The nanobody covers a patch of a bacterial DUF488 domain-containing protein that takes in a strand near the N-terminus, a helix near the C-terminus and the nearby loops. Every structure and outcome here is computed, and no binding has been measured.

Target: MLVRIKRIYDEPEAEDGERILVDRLWPRGCRKEKAKLDAWMKDVAPSAELRRWFDHKPERWAKFKERYQAELKDNPALDGLRERAATKTVTLLYGSSNRNLNQAVVLAEFLADRC

Starting nanobody: EVQLVESGGGLVQPGGSLRLSCAASGRIFSIFTMAWYRQAPGKGRELVAGISSSGSTKYADSVKGRFTISRDNAKNTLYLQMNSLRPEDTAVYYCVAFALVFSPRNPNILEFRTYWGQGTLVTVSS

In silico complex, binder last:
Amino acid sequence: MLVRIKRIYDEPEAEDGERILVDRLWPRGCRKEKAKLDAWMKDVAPSAELRRWFDHKPERWAKFKERYQAELKDNPALDGLRERAATKTVTLLYGSSNRNLNQAVVLAEFLADRC
Amino acid sequence: EVQLVESGGGLVQPGGSLRLSCAASGRIFSIFTMAWYRQAPGKGRELVAGISSSGSTKYADSVKGRFTISRDNAKNTLYLQMNSLRPEDTAVYYCVAFALVFSPRNPNILEFRTYWGQGTLVTVSS
Repeated sequence: MLVRIKRIYDEPEAEDGERILVDRLWPRGCRKEKAKLDAWMKDVAPSAELRRWFDHKPERWAKFKERYQAELKDNPALDGLRERAATKTVTLLYGSSNRNLNQAVVLAEFLADRC
Repeated sequence: EVQLVESGGGLVQPGGSLRLSCAASGRIFSIFTMAWYRQAPGKGRELVAGISSSGSTKYADSVKGRFTISRDNAKNTLYLQMNSLRPEDTAVYYCVAFALVFSPRNPNILEFRTYWGQGTLVTVSS
């Protein structure tokens, strides 16, 4: 399984494989035809409440990870994402300007967890 | 380049103890899960213990109650405390890390990769 994490505004690349947007809301200023998405999986994104509470504040990162992982634990929308990742490269796309503290990082960790 | 370096292996008598260490170094964004695998002579590699970044642990049945896995996230270091050692614990022990790393072609892109150490020999014998 190879998972990549990339801003949706970065240039699409052949190495991206399946390009999957994991924001709940469509990113501002992003044209659909230029995004070259294979899927928009908004149902795996954090709840609107959790996203608003986190508000990309670094001091909230540890608790955000914990709460988002709890939301993912019983989320049936993950089955499709796991199936795609099992057979090919998947690139998780996000809109946030914070490349390190965003939901795609947490989602990649959750997908890779084998313990 | 990411490297895992094990230490702490050696010869010990049955009933004895050893503490293994594994340090991760290199250009790592984050490490999700770390684990110990072992390979006894003539056998395949088997999971011994794993630990997530949040501290959640899992153990093989054969080592439960005797081995304790732990990690220091600040130092990217993994430990295995092995107590009440038995001859059947004799194996090469491998450190494994499941990590996000910076893409070599574009450091703004993160990639999930698995890394293995070179292994450290543990021999349990009279």

Numbering runs sequentially along each chain. At the start, the binder's CDR3 loop pairs with the target strand, backbone to backbone, through L110 and F112, while CDR1 rests on the helix and loops. Each candidate is built on the best design so far and compared with it. All replacements are in the binder.

Problem: Is L100→I/L110→I a predicted gain, a loss or neutral for binding?

Solution: A predicted loss. Both CDR3 leucines sit against target I5, and L110 also hydrogen-bonds to its backbone. The candidate cannot be placed reliably on the target. Isoleucine branches closer to the backbone, which may spoil the fit at either position.

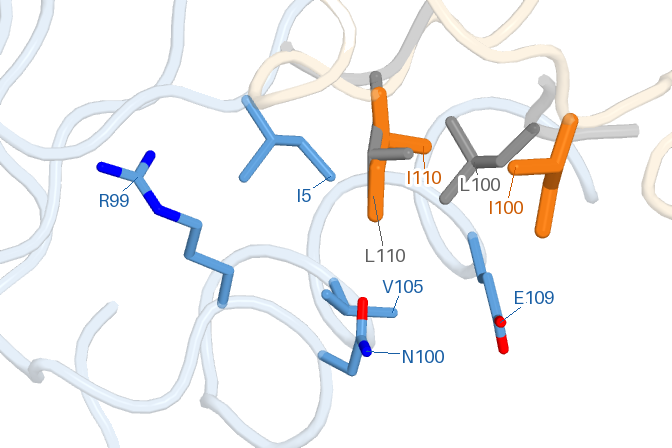
L100→I and L110→I are shown with old side chains in gray, new ones in orange, and target I5, R99, N100, V105 and E109 in blue. These views use one predicted model apiece and draw its polar contacts as dashes; the text follows the consensus of the predictions, so the two can differ.

Problem: What is the verdict on S53→Y/R105→H: a help, a hindrance or neither?

Solution: A predicted hindrance. S53 in CDR2 has no steady partner, while R105 in CDR3 forms a salt bridge with target E15. The new pose is uncertain. A shorter, mostly neutral histidine would probably give up that bridge, though the bulky tyrosine may also contribute.

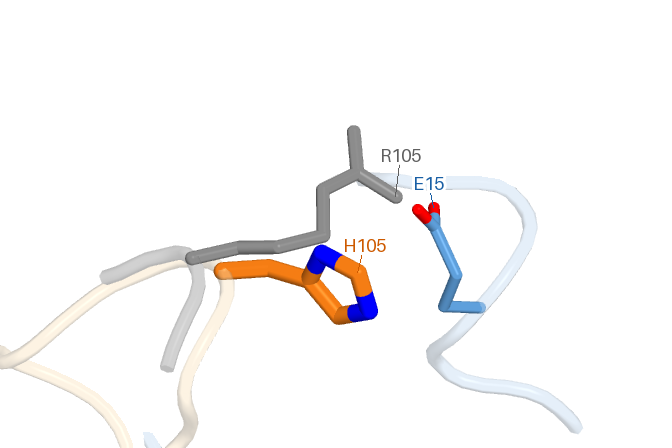
R105→H is shown beside target E15.

Problem: Is T33→H/I109→W predicted to strengthen or weaken binding?

Solution: It is predicted to weaken it. T33 in CDR1 touches target C115, and I109 in CDR3 lies against target R4 and K6. With larger rings at both positions, no dependable complex emerges. Crowding at either site is a plausible cause.

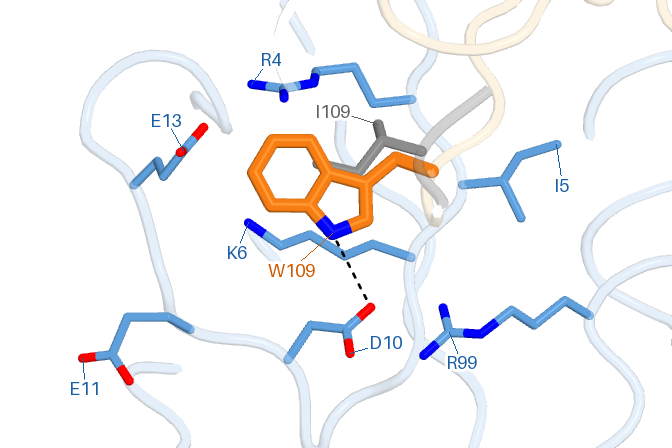
I109→W appears among target residues including R4, I5, K6 and E13.

Problem: Is F98→E likely to strengthen binding?

Solution: No, it is predicted to weaken it. F98 in CDR3 only grazes target R114, and the glutamate version has no well-defined pose. So faint a contact explains little, although a negative charge may be unwelcome near the end of the target helix.

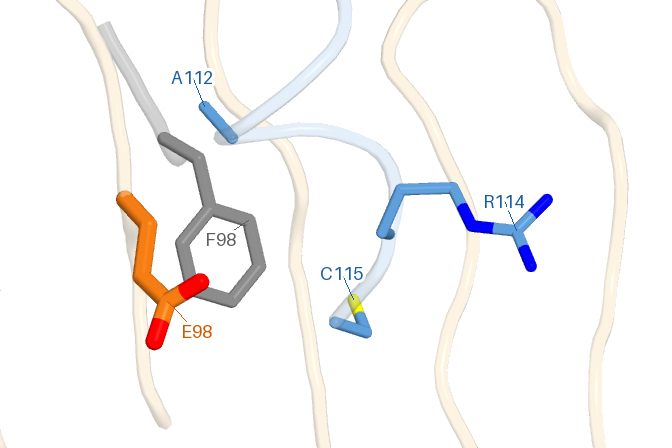
F98→E is drawn with target A112, R114 and C115.

Problem: What is the predicted effect of R105→Y on complex formation?

Solution: Complex formation is predicted to be disfavoured. Tyrosine cannot reproduce arginine's salt bridge with target E15, and the binder's placement becomes doubtful. Because this replacement comes alone, it is better evidence that the charge pair matters.

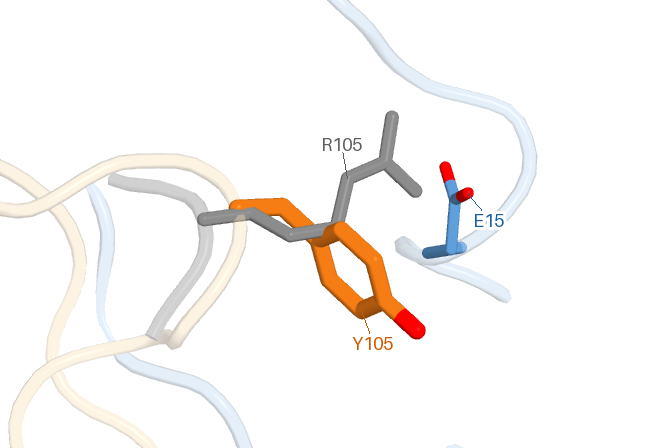
R105→Y appears next to target E15.

Problem: Is binding lost with F112→L?

Solution: No, a large gain is predicted, and this becomes the best design so far. Like phenylalanine, leucine at this CDR3 position bonds to the backbone of target V3 and nestles against target V3 and A112. The unchanged contacts do not explain the gain. Perhaps a smaller, more flexible side chain fits better between strand and helix.

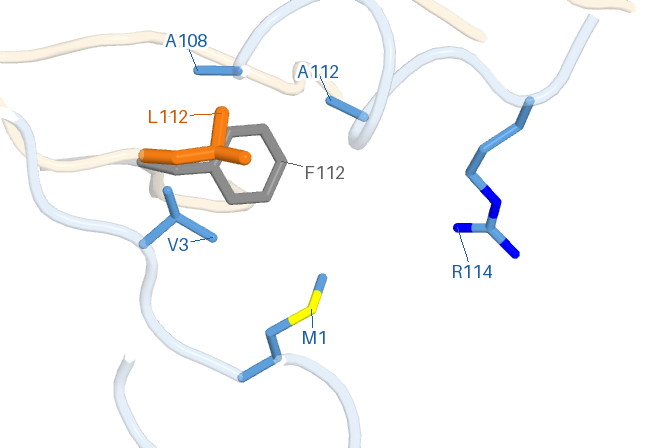
F112→L is shown with target M1, V3, A108, A112 and R114.

Problem: With L112 carried forward, is F98→R a gain, a loss or neutral?

Solution: A large predicted loss. Binder F98 now brushes target A112, whereas the arginine candidate finds no reliable position. That light contact hardly accounts for the drop, but the ring may help support the binder's own loops.

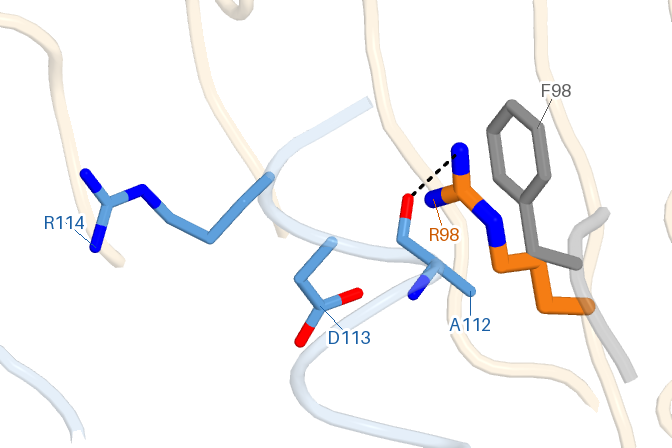
F98→R is drawn near target A112, D113 and R114.

Problem: Is F98→M a help, a hindrance or neither?

Solution: A major hindrance to predicted binding. Phenylalanine's slight touch on target A112 again gives way to an uncertain pose. Methionine is nonpolar too, so hydrophobicity alone seems unable to stand in for the ring in this setting.

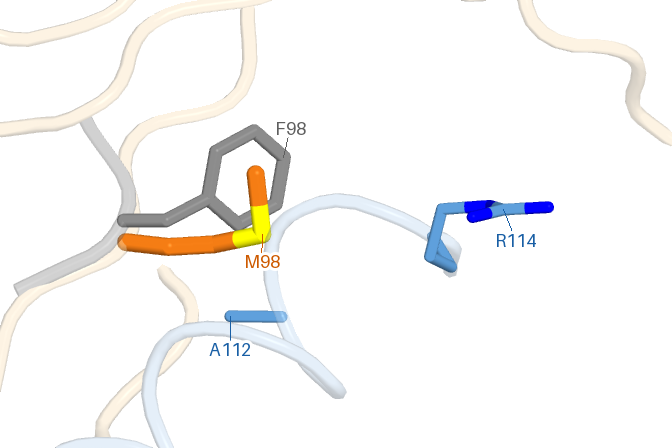
F98→M appears with target A112 and R114.

Problem: Is N108→D predicted to strengthen or weaken binding?

Solution: Neither, as predicted binding stays about the same, and N108 is kept. Both versions of this CDR3 residue lean on target R99 and hydrogen-bond to it through their own backbone, which may be why the added charge matters little. Elsewhere, binder F32 loses contact with target A108.

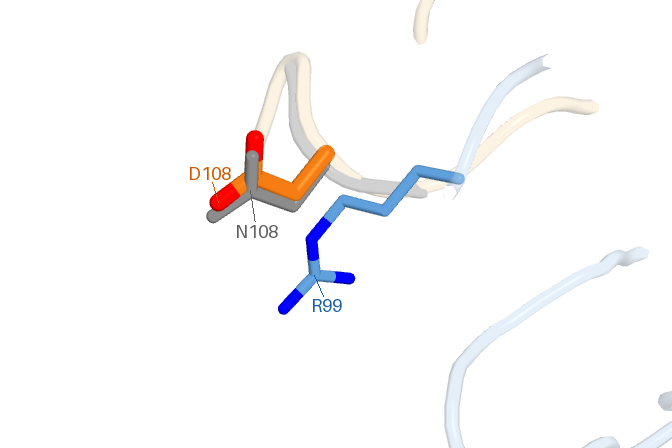
N108→D is shown beside target R99.

Problem: How does T33→P/F98→R affect complex formation?

Solution: It is predicted to favour it, and both replacements are carried forward. T33 only skims the end of the helix in the best design so far, but P33 settles against target A112 and D113. R98 turns a glancing contact into a hydrogen bond to the backbone of target A112, with packing against A112 and C115.

Binder S53 also gains a hydrogen bond to target D113, while binder L100 and R113 reach target A108 and L2, respectively. Binder F32 lets go of target A108, and binder K58 of target C115. Since F98→R alone fares badly, proline appears to change what position 98 can accommodate, though no candidate tests proline alone.

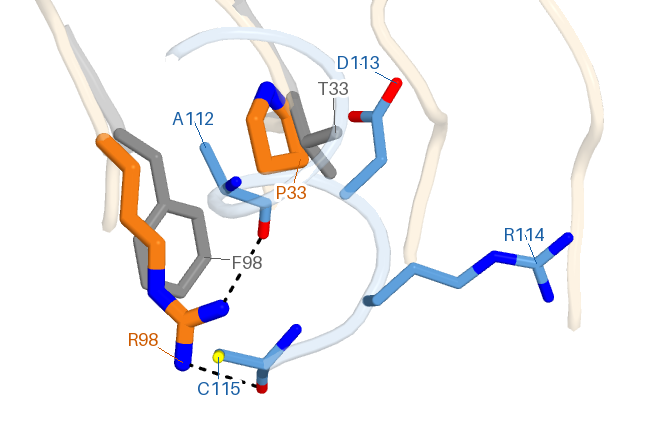
T33→P and F98→R are drawn with target A112, D113, R114 and C115.

Problem: Is R98→W/L110→E likely to strengthen binding?

Solution: No, predicted binding is much weaker. W98 loses the hydrogen bond to target A112 and scarcely reaches it, and the contacts just gained by binder S53, L100 and R113 disappear. E110 keeps the backbone pairing with target I5 but puts a charge beside that nonpolar residue. Either replacement could be responsible.

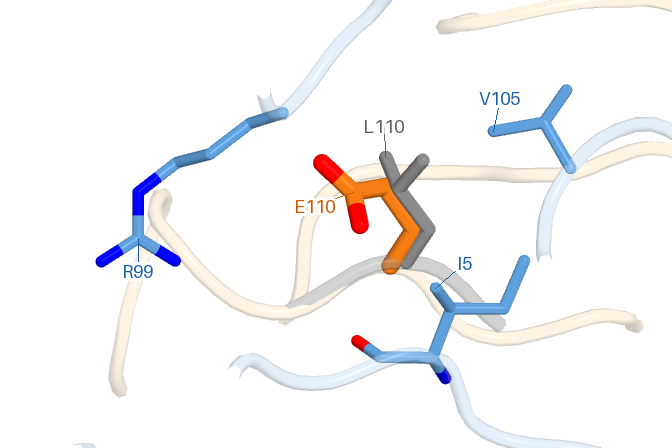
L110→E appears with target I5, R99 and V105.

Problem: Is binding lost with R98→H?

Solution: No, it is predicted to be preserved, and R98 stays. Histidine gives up the hydrogen bond and only grazes target A112 and C115. Binder F32 regains target A108, while binder I109 loses target R4. With P33 present, arginine's hydrogen bond looks dispensable.

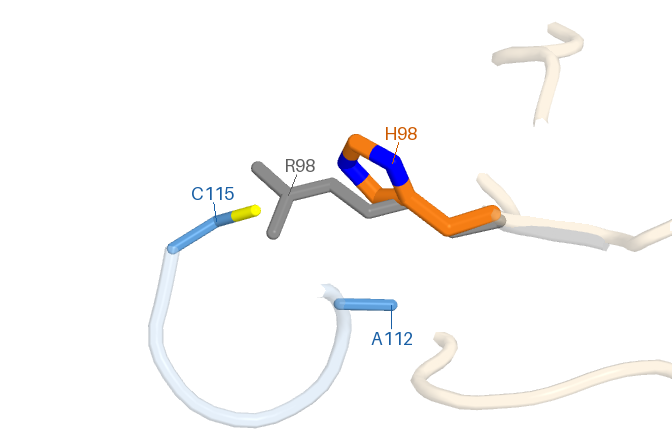
R98→H is shown with target A112 and C115.

Problem: Does F32→N count as a gain, a loss or neutral?

Solution: A predicted loss. In CDR1, F32 spans target E109 and A112, but asparagine reaches only E109. Around target E109, a hydrogen bond from binder S30 replaces one from S53, and binder L100 shifts over from target A108. These rearrangements apparently cannot make up for a broad ring covering the helix.

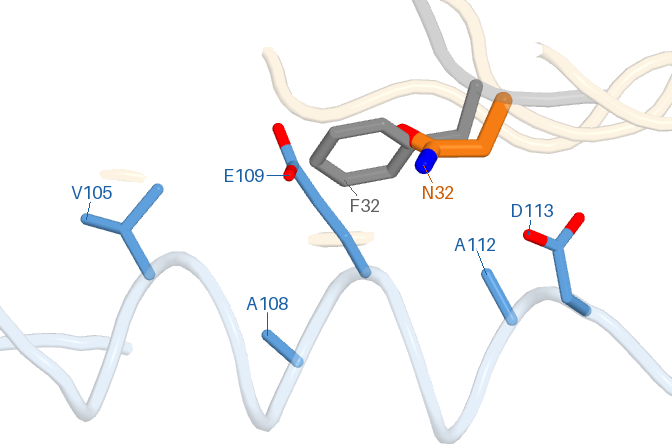
F32→N is drawn with target V105, A108, E109, A112 and D113.

Problem: What is your verdict on N108→W/I109→Q: a help, a hindrance or neither?

Solution: A predicted hindrance. W108 still touches target R99 but lacks the backbone hydrogen bond. Q109 merely brushes the strand where isoleucine rests on target R4 and K6. Binder F29, S53 and L100 also shed helix contacts, suggesting a wider shift that cannot be assigned to either replacement.

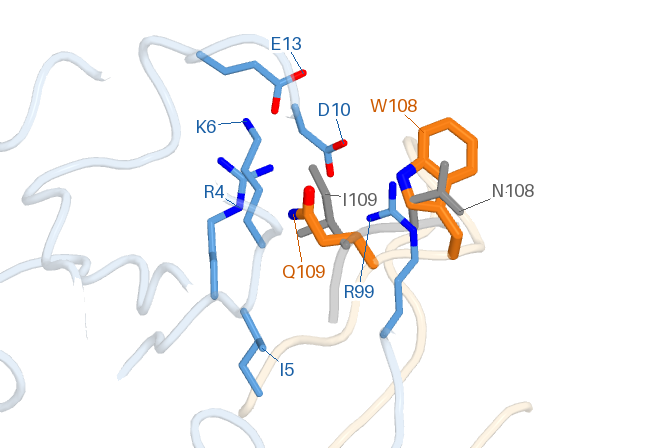
N108→W and I109→Q appear with target residues including R4, K6 and R99.

Problem: Is N108→E predicted to strengthen or weaken binding?

Solution: It is predicted to weaken it. Glutamate stays against target R99 and adds a salt bridge, but the backbone hydrogen bond goes. Aspartate has the same charge, keeps that bond and is tolerated, so the extra length is the likelier problem.

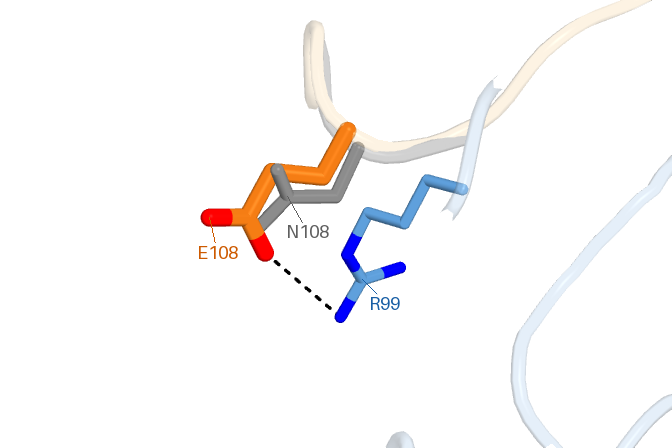
N108→E is shown next to target R99.

Problem: What does P33→A/R98→L do to complex formation?

Solution: It is predicted to disfavour it. Alanine loses proline's hold on target A112 and D113. Leucine still meets target A112, but without the hydrogen bond or the C115 contact, and binder S53, L100 and I109 lose contacts too. Histidine's tolerance at 98 casts suspicion on the missing proline, though the two effects are not separated.

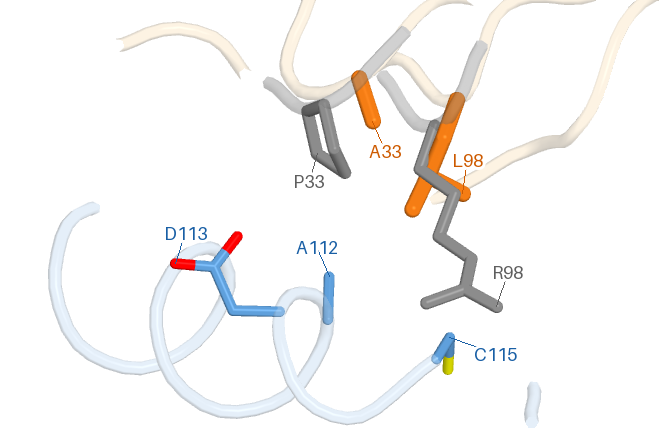
P33→A and R98→L are drawn with target A112, D113 and C115.

Problem: What outcome do you predict for L100→W/R105→P?

Solution: Complex formation is predicted to be strongly disfavoured. Binder L100 tucks against target I5 and A108, and R105 pairs with target E15. After the replacements, no trustworthy pose remains. Tryptophan may be too large, while proline removes the charge and could distort CDR3.

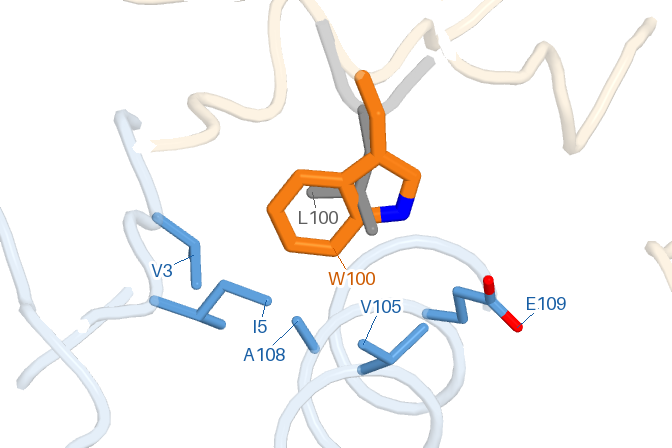
L100→W appears with target V3, I5, V105, A108 and E109.

Problem: Is binding lost with F29→N?

Solution: Yes, predicted binding declines sharply. F29 in CDR1 lies against target N100 and V105, which the smaller, polar asparagine hardly reaches. Binder R98 also loses its hydrogen bond to target A112, suggesting that the ring helps seat the binder along the helix.

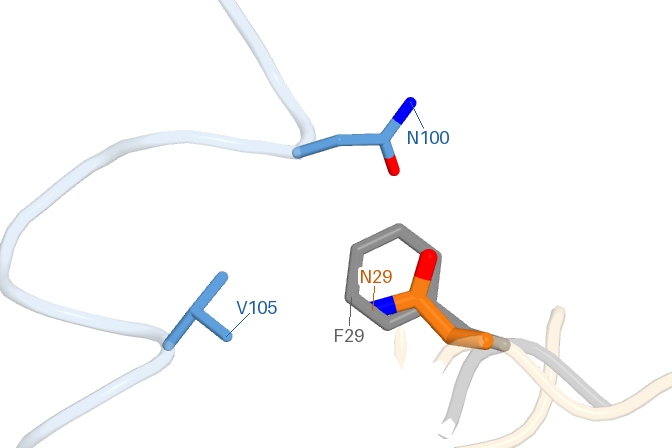
F29→N is shown with target N100 and V105.

The best design overall is T33→P/F98→R/F112→L, which is predicted to bind far better than the start and has a confidently modelled interface.

Final nanobody: EVQLVESGGGLVQPGGSLRLSCAASGRIFSIFPMAWYRQAPGKGRELVAGISSSGSTKYADSVKGRFTISRDNAKNTLYLQMNSLRPEDTAVYYCVARALVFSPRNPNILELRTYWGQGTLVTVSS

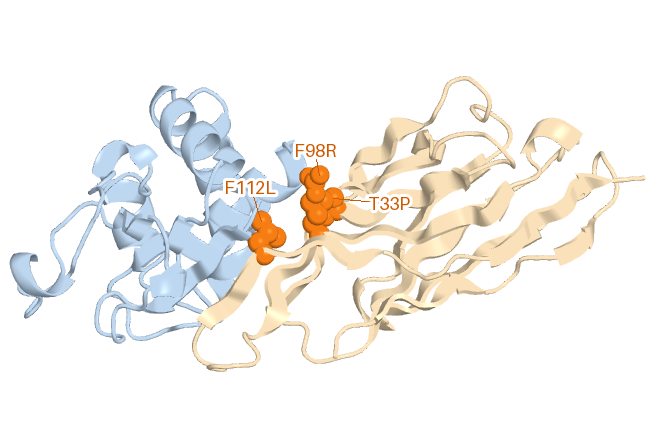
The whole final complex is shown with the target in pale blue, the binder in pale orange and the side chains that differ from the start as orange spheres.

Along the target strand, the predictions favour backbone pairing from binder positions 110 and 112 to target I5 and V3, supported by leucines at 100, 110 and 112 and isoleucine at 109. The clearest preference is for leucine over phenylalanine at 112. Around this core, binder R105 and E111 complement the charges of target E15 and R4, and a short asparagine or aspartate at binder 108 preserves the backbone bond to target R99.

Along the helix, they favour aromatic rings at binder 29 and 32, and proline at 33 together with arginine or histidine at 98, while binder S53 supplies hydrogen bonds to target E109 and D113. They argue against small polar replacements for the CDR1 rings, removing the charge at 105, placing glutamate at 108, or replacing F98 while threonine remains at 33. Tryptophan in CDR3 also deserves caution, since every candidate that adds one fares worse, although always alongside another replacement.